# Editing a nanobody against an RlpA-like barrel protein

The starting design is a 122-residue nanobody that sits on a largely acidic surface of its target, an RlpA-like double-psi beta-barrel domain-containing protein from Actinomycetes. Nothing here is measured: structures and binding outcomes alike are computational predictions.

Target sequence: MKRLRTALPVTALTLAVVLGTAGPSNAATTYETEVTAFAAGDNDPVGGAIAYPGGAPRHSTAGGVGTYDDPITVAAYAPALPVGTRIYLSYVKKYFIMEDLCGACRDDWNGSGTRRVDIWIGYYEGTSAELCENRLTLASTSMVVDPDRGLPVDTTPLLGPNGCYL

Starting design: ELQLVESGGGLVQAGGSLTVSCAASGRTFGHFYMAWSRQAPGKERELVAGIRNTGITTYADTVKGRFTISRDNAKNTLYLQMNSLKPEDTAMYYCAANFGKMSYLLDGLRYWGQGTQVTVSG

Here is the predicted structure of the unmutated complex.
């Protein structure tokens, strides 16, 4: 049975939006998170559709270049990482914005309370994309939530014609 | 597209052991979350064990300590080693898979094999 991609807000999810910050919602907070990656070939339907489209700095479909002002799509579970939240992952030197649903992230959060995010790597498909997703996968890395603008940025695509950039 | 074919089912006496296998083809195996589920006659299908592309494993409480899930990415093969088998373990065993951000709970798994029968006689 094909899994429905839905952006269904539940009442309990909206009340949990502010959990996980130590101060005002604009203060940067650092968490440890599992990171996985996805490309167009891993989406249902195949392509760049996202559960929570929006206007800049968010997108109508998966995208972004990893800057503060054009952050890359990240999929997550809204109670753990509210829609529209900007994050920074230092191991790839890029900003991301929460705008898509990650069912695996929901399962992890509801099961053991662990954080996971799933980062968009583009429209390449097949073996090269799949191998790159494996290399980008980390069991734990530092994630800055609501990061400051001036962190180091490398806009080289994570997956491109020369394969996986890590 | 990913295709999954189970094998290794059969009849085994209670207390015995059996390994079932799942051959995967069509896609890069190491990319996928892989799982075993089972369905006994007259019962709902249930998740038995799962293994992430990172190697992290999970087990249903009813099989912990007796069953071991593993994968050999070079052979594109998923395994379930079943020890200390009980008549209650009698079921059709299915290989299942999903990728990326998709749910790995039972109702969210996208790819399924046809199953292999395991029968445990007491």

Numbering runs sequentially along each chain, without an antibody scheme. Of the nanobody's three binding loops, CDR1 lies against the target helix bearing Glu130, CDR2 reaches the target's Glu34 and Asp108, and CDR3 stretches from around target Asp42 to the helix bearing target Asp107. Each mutant is made from, and compared with, the best design so far, called the working design.

## Valine in place of Gly108

The binder's Gly108, in CDR3, has no lasting contact with the target. Would valine here be a step backward? Yes, predicted binding worsens greatly.

The mutant has no reliable placement on the target. Contacts do not explain this, though the loop may need glycine's backbone freedom.

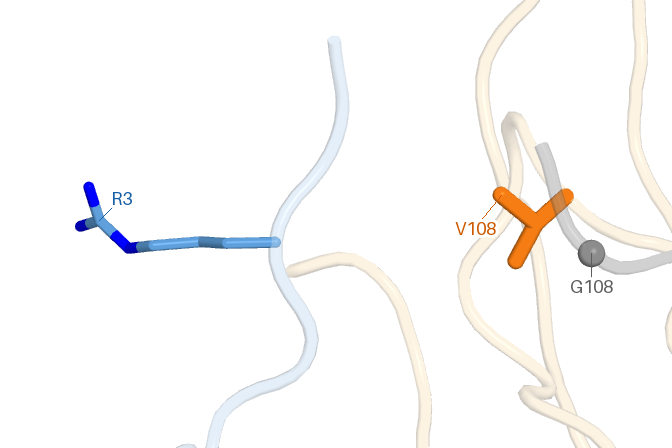
Valine in place of binder Gly108, shown with target Arg3; in close-ups the old side chain is gray, the new one orange and target residues blue. The close-ups each come from a single predicted structure, whose polar contacts are dashed; the text follows the consensus of the predictions, so the two can differ.

## Methionine, lysine and arginine in place of Gly30, Arg52 and Ser103

The binder's Gly30 (CDR1) grazes target Asn134, its Arg52 (CDR2) forms salt bridges with target Glu34 and Asp108, and its Ser103 (CDR3) hydrogen-bonds to target Asp107. Would this mutant be preferred over the working design? No, the working design is predicted to bind far better.

No convincing bound arrangement emerges. Altered salt bridges or crowding could be responsible, but the edits cannot be judged separately.

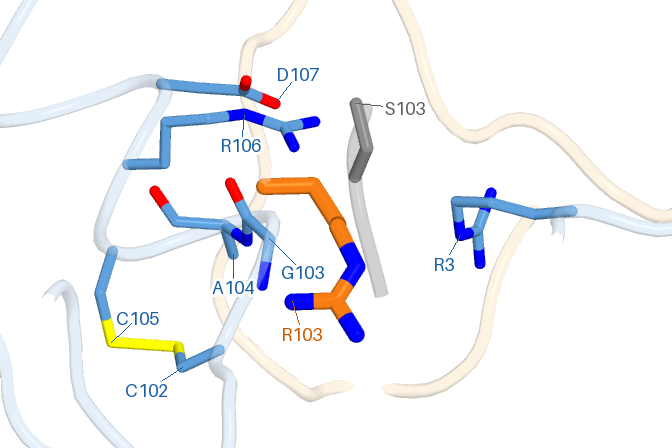
Arginine in place of binder Ser103, overlaid on the working design's pose, with target residues including Ala104 and Asp107.

## Serine and proline in place of Gly30 and Gly100

The binder's Gly30 only brushes target Asn134, while its Gly100, in CDR3, makes a backbone hydrogen bond to target Arg116. How would you describe the impact of replacing both? Positive, by prediction, and this mutant becomes the working design.

The new Ser30 hydrogen-bonds to target Asn134. The new Pro100 keeps the backbone bond and rests against Thr36 on a target strand. Proline may also stiffen the loop, but either edit could supply the gain.

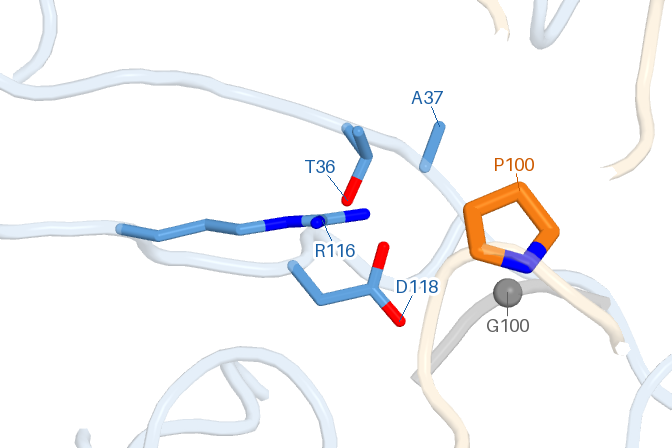
Proline in place of binder Gly100, with target Thr36, Ala37, Arg116 and Asp118.

## Lysine in place of Arg27

The binder's Arg27, in CDR1, forms a salt bridge with target Glu130. Does binding survive a lysine here intact? No, it is predicted to weaken.

Lys27 keeps the positive charge but holds no steady contact. Arginine's longer reach and broad charged tip probably suit this glutamate better.

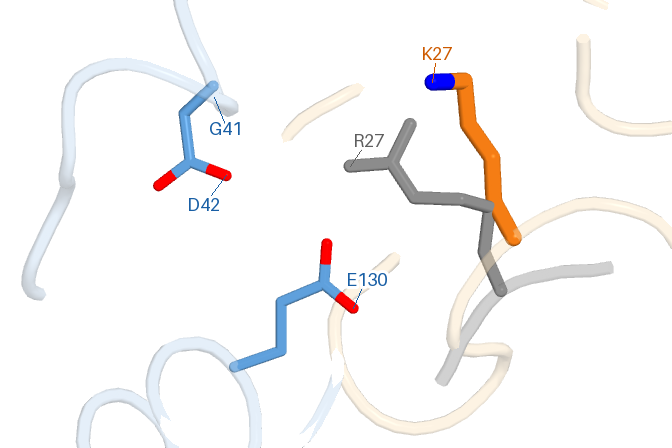
Lysine in place of binder Arg27, with target Gly41, Asp42 and Glu130.

## Arginine, lysine and asparagine in place of Thr54, Leu105 and Arg110

The binder's Thr54 (CDR2) skims target Glu34, Thr137 and Ala139. In CDR3, Leu105 leans on target Asp107, and Arg110 lies against target Asp44 in a salt bridge. In what direction, if any, would these edits move binding? Sharply downward, the prediction says.

The mutant cannot be placed with confidence, and no single edit can be blamed. An acidic surface apparently does not welcome positive charge just anywhere.

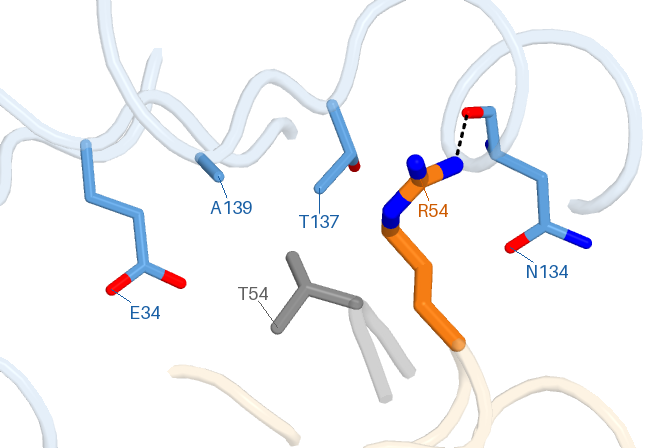
Arginine in place of binder Thr54, with target Glu34, Asn134, Thr137 and Ala139.

## Isoleucine, tyrosine and glutamine in place of His31, Met102 and Arg110

The binder's His31 (CDR1) hydrogen-bonds to target Asp42 and Glu133 and presses against Glu130 and Glu133. In CDR3, Met102 touches target Asn43 and shares a backbone hydrogen bond with target Ala104, while Arg110 pairs with target Asp44. Suppose you need a binder at least as good as the working design: does this mutant clear that bar? Yes, and it is predicted to surpass it by far. All three edits are carried forward.

Ile31 retains only the packing against target Glu130, Tyr102 hydrogen-bonds to the backbone of target Asp44, and Gln110 has no regular partner. Elsewhere, binder Tyr104 gains packing against target Asp107 and hydrogen bonds to target Asp108, while losing its bond to target Arg116. Binder Thr28 and Lys101 lose some packing. CDR3 may be seated better, but this mutant alone cannot assign the credit.

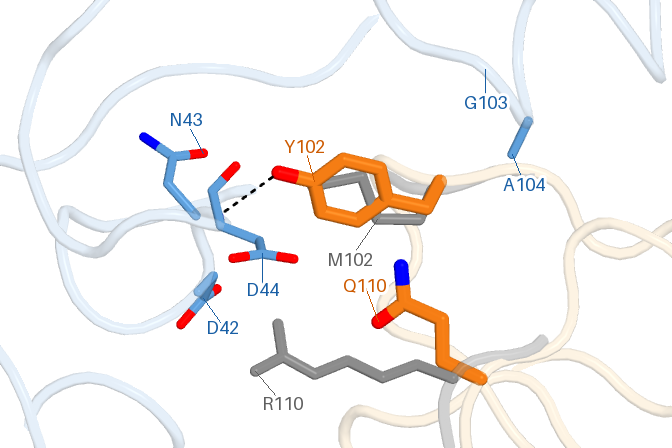
Tyrosine and glutamine in place of binder Met102 and Arg110, with target residues including Asn43, Asp44 and Ala104.

## Methionine in place of Tyr102

The binder's Tyr102 hydrogen-bonds to the backbone of Asp44, in a target loop. Would restoring methionine be a step backward? Yes, computed binding worsens, so tyrosine stays.

Met102 settles against target Asn43 and Asp44 and regains the backbone bond with target Ala104. These contacts do not compensate, which suggests that a ring tipped with a hydroxyl suits this polar loop better than a flexible, nonpolar chain.

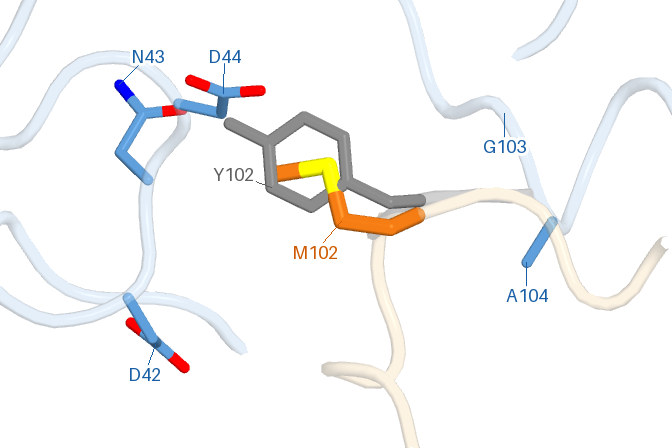
Methionine in place of binder Tyr102, with target residues including Asn43, Asp44 and Ala104.

## Leucine, arginine and tyrosine in place of Lys101, Tyr104 and Leu105

In CDR3, Lys101 forms a salt bridge with target Asp100, lies against target Phe38, and hydrogen-bonds to the target's Asn43 and the backbone of its Gly103 and Ala104. Binder Tyr104 covers target Ala104, Asp107 and Asp108, and binder Leu105 also touches Asp107. Would this mutant be preferred for engaging the target? No, the working design has far better predicted binding.

No dependable complex results. Leucine cannot replace lysine's salt bridge, a plausible cost, although the other edits may matter as much.

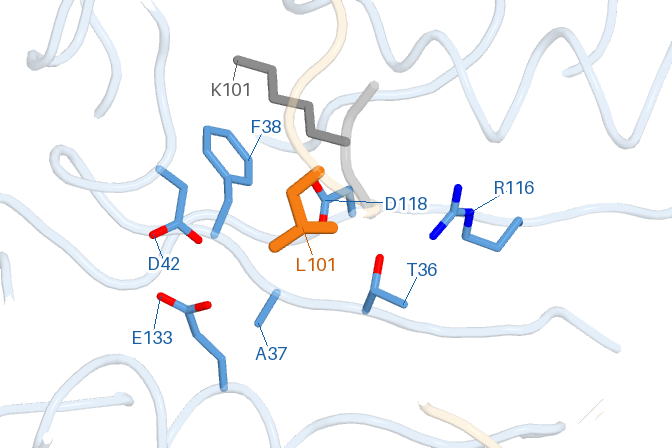
Leucine in place of binder Lys101, overlaid on the working design's pose, with target residues including Phe38, Asp42 and Asp118.

## Histidine in place of Tyr104

The binder's Tyr104 lies along the target helix at Ala104, Asp107 and Asp108. Its backbone hydrogen-bonds to Asp107, and its side chain to both the backbone and side chain of Asp108. How would you describe the impact of histidine here? Strongly negative, by prediction.

His104 loses steady contact altogether, and new contacts from binder Thr54 and Tyr102 do not make up for it. The smaller ring probably cannot span the helix as tyrosine does.

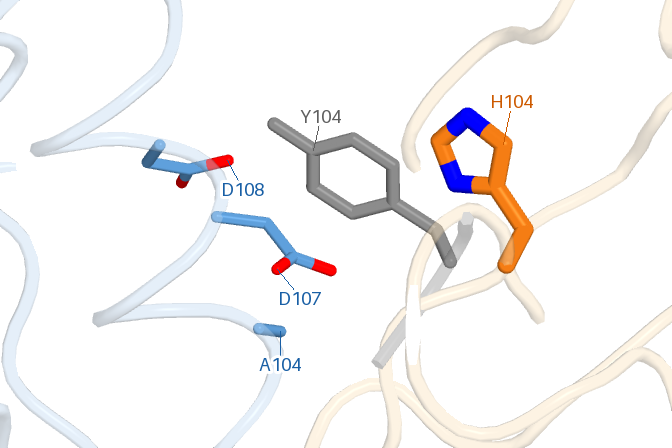
Histidine in place of binder Tyr104, with target Ala104, Asp107 and Asp108.

## Alanine, leucine and glycine in place of Ser30, Arg52 and Ser103

The binder's Ser30 and Ser103 hydrogen-bond to target Asn134 and Asp107 respectively, and its Arg52 bridges target Glu34 and Asp108. Does binding survive these edits intact? No, it is expected to weaken severely.

The mutant finds no clear seat. Each edit removes a polar group used at the interface, so the losses may add up.

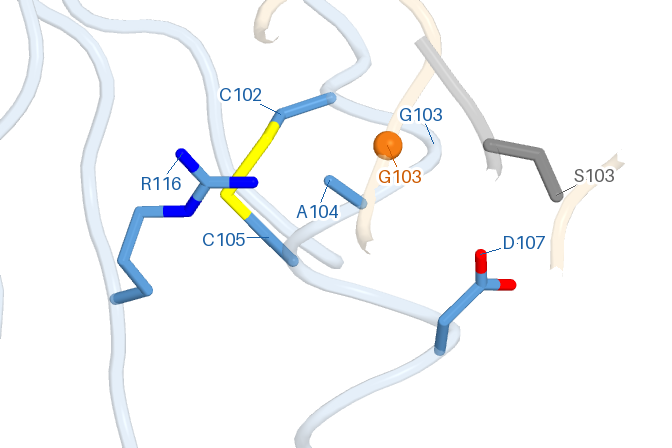
Glycine in place of binder Ser103, overlaid on the working design's pose, with target residues including Ala104, Asp107 and Arg116.

## Glycine and arginine in place of Ser30 and Ser103

The same binder serines, partners of target Asn134 and Asp107, now change while binder Arg52 stays. Which way, if at all, would binding move? Steeply downward, as modelled.

The binding position becomes uncertain. Since the starting design docks with Gly30, the bulky Arg103 is the likelier cause, though it is not tested alone.

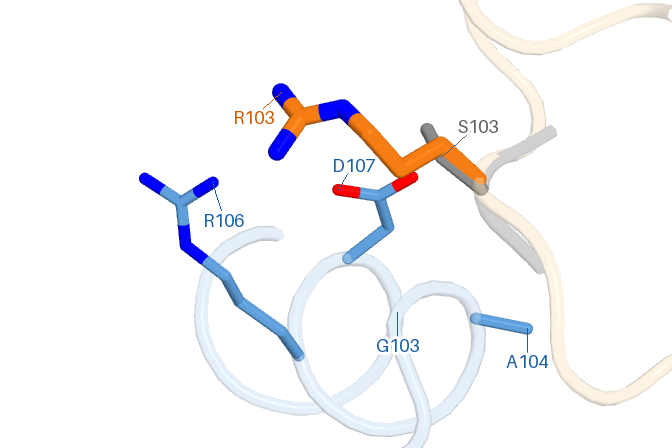
Arginine in place of binder Ser103, with target Gly103, Ala104, Arg106 and Asp107.

## Arginine in place of Gln110

The binder's Gln110 has no persistent target contact. If you need to at least match the working design, does restoring arginine clear that bar? Yes, predicted binding improves, and the edit is kept.

Arg110 only grazes target Asp44, so the benefit may come from longer-range charge attraction. This also suggests that the earlier triple mutant improves despite its glutamine.

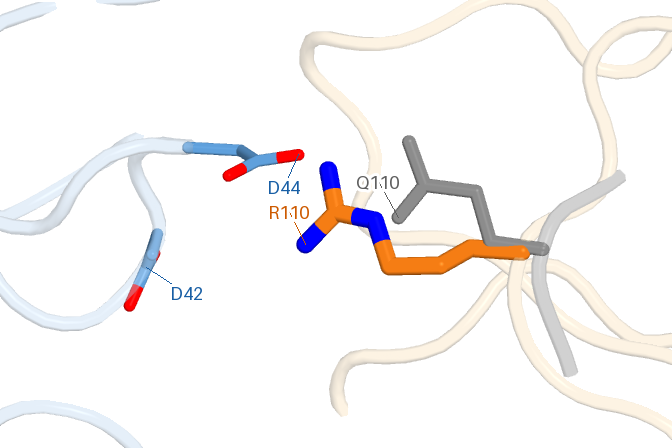
Arginine in place of binder Gln110, with target Asp42 and Asp44.

## Asparagine in place of Tyr104

The binder's Tyr104 still rests on target Ala104, Asp107 and Asp108, hydrogen-bonding to both aspartates. Would asparagine be a step backward? Yes, a large one in predicted binding.

No trustworthy docking remains. Asparagine, like histidine, can form hydrogen bonds, so tyrosine's length and broad ring seem to matter as well.

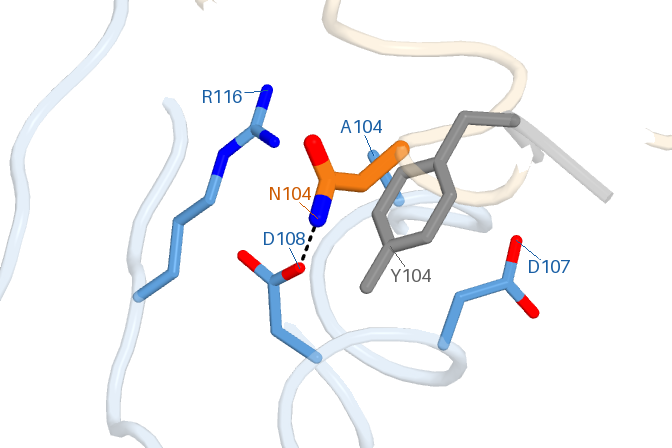
Asparagine in place of binder Tyr104, with target Ala104, Asp107, Asp108 and Arg116.

## Asparagine in place of Ser103

The binder's Ser103 hydrogen-bonds to target Asp107. Would the asparagine mutant be preferred over the working design? No, the working design is computed to bind far better.

This edit alone leaves the complex poorly defined. The space beside the target helix probably fits a small hydroxyl but not a larger amide.

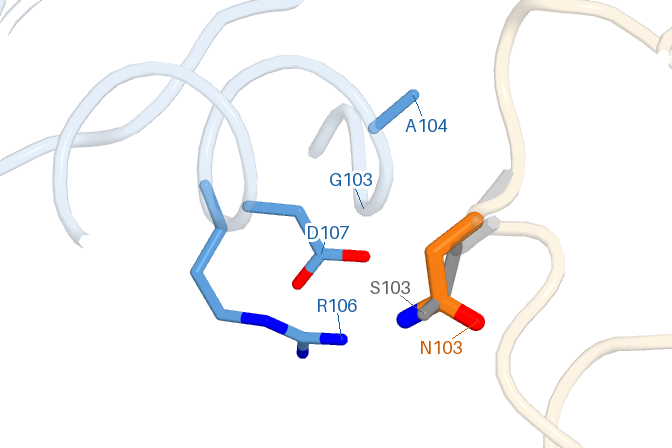
Asparagine in place of binder Ser103, with target Gly103, Ala104, Arg106 and Asp107.

## Aspartate, valine and aspartate in place of Asn53, Ile56 and Ser103

In CDR2, Asn53 lightly touches target Glu34, Thr36 and Thr137, and Ile56 skims target Glu34 and Ala139. Binder Ser103 bonds to target Asp107. How would you describe the impact of these edits? Very negative, according to the prediction.

The mutant has no credible bound position. The new aspartates may be repelled by target Glu34 and Asp107, but each edit's share is unknown.

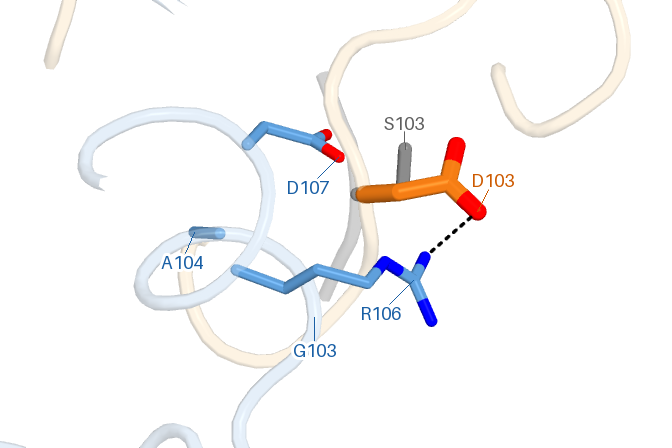
Aspartate in place of binder Ser103, with target Gly103, Ala104, Arg106 and Asp107.

## What this target wants from a binder

The best design overall carries serine in place of Gly30, isoleucine in place of His31, proline in place of Gly100 and tyrosine in place of Met102. Its interface is modelled with confidence, and it is predicted to bind far better than the start.

Final design: ELQLVESGGGLVQAGGSLTVSCAASGRTFSIFYMAWSRQAPGKERELVAGIRNTGITTYADTVKGRFTISRDNAKNTLYLQMNSLKPEDTAMYYCAANFPKYSYLLDGLRYWGQGTQVTVSG

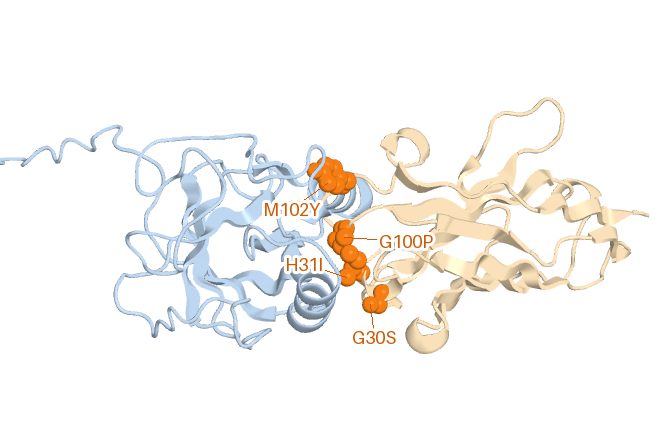
The whole final complex, with the target pale blue, the binder pale orange and side chains that differ from the start as orange spheres.

The predictions favor positive side chains placed to meet particular target acids: binder Arg27 at Glu130, Arg52 at Glu34 and Asp108, Lys101 at Asp100, and Arg110 near Asp44. Single edits support Arg27 and Arg110, whereas the case for Arg52 and Lys101 rests on contacts and combined edits.

In CDR3, they favor tyrosine at 102 against the target's Asn43 and Asp44, then a small serine at 103 and a full-length tyrosine at 104 against the helix bearing target Asp107. Binder Ser30, Ile31 and Pro100 belong to favorable combinations, though their separate contributions are unresolved.

The predictions disfavor enlarging binder Ser103, shrinking Tyr104 or putting valine at 108. They also caution against treating similar side chains as interchangeable, since even lysine in place of Arg27 loses the modelled salt bridge.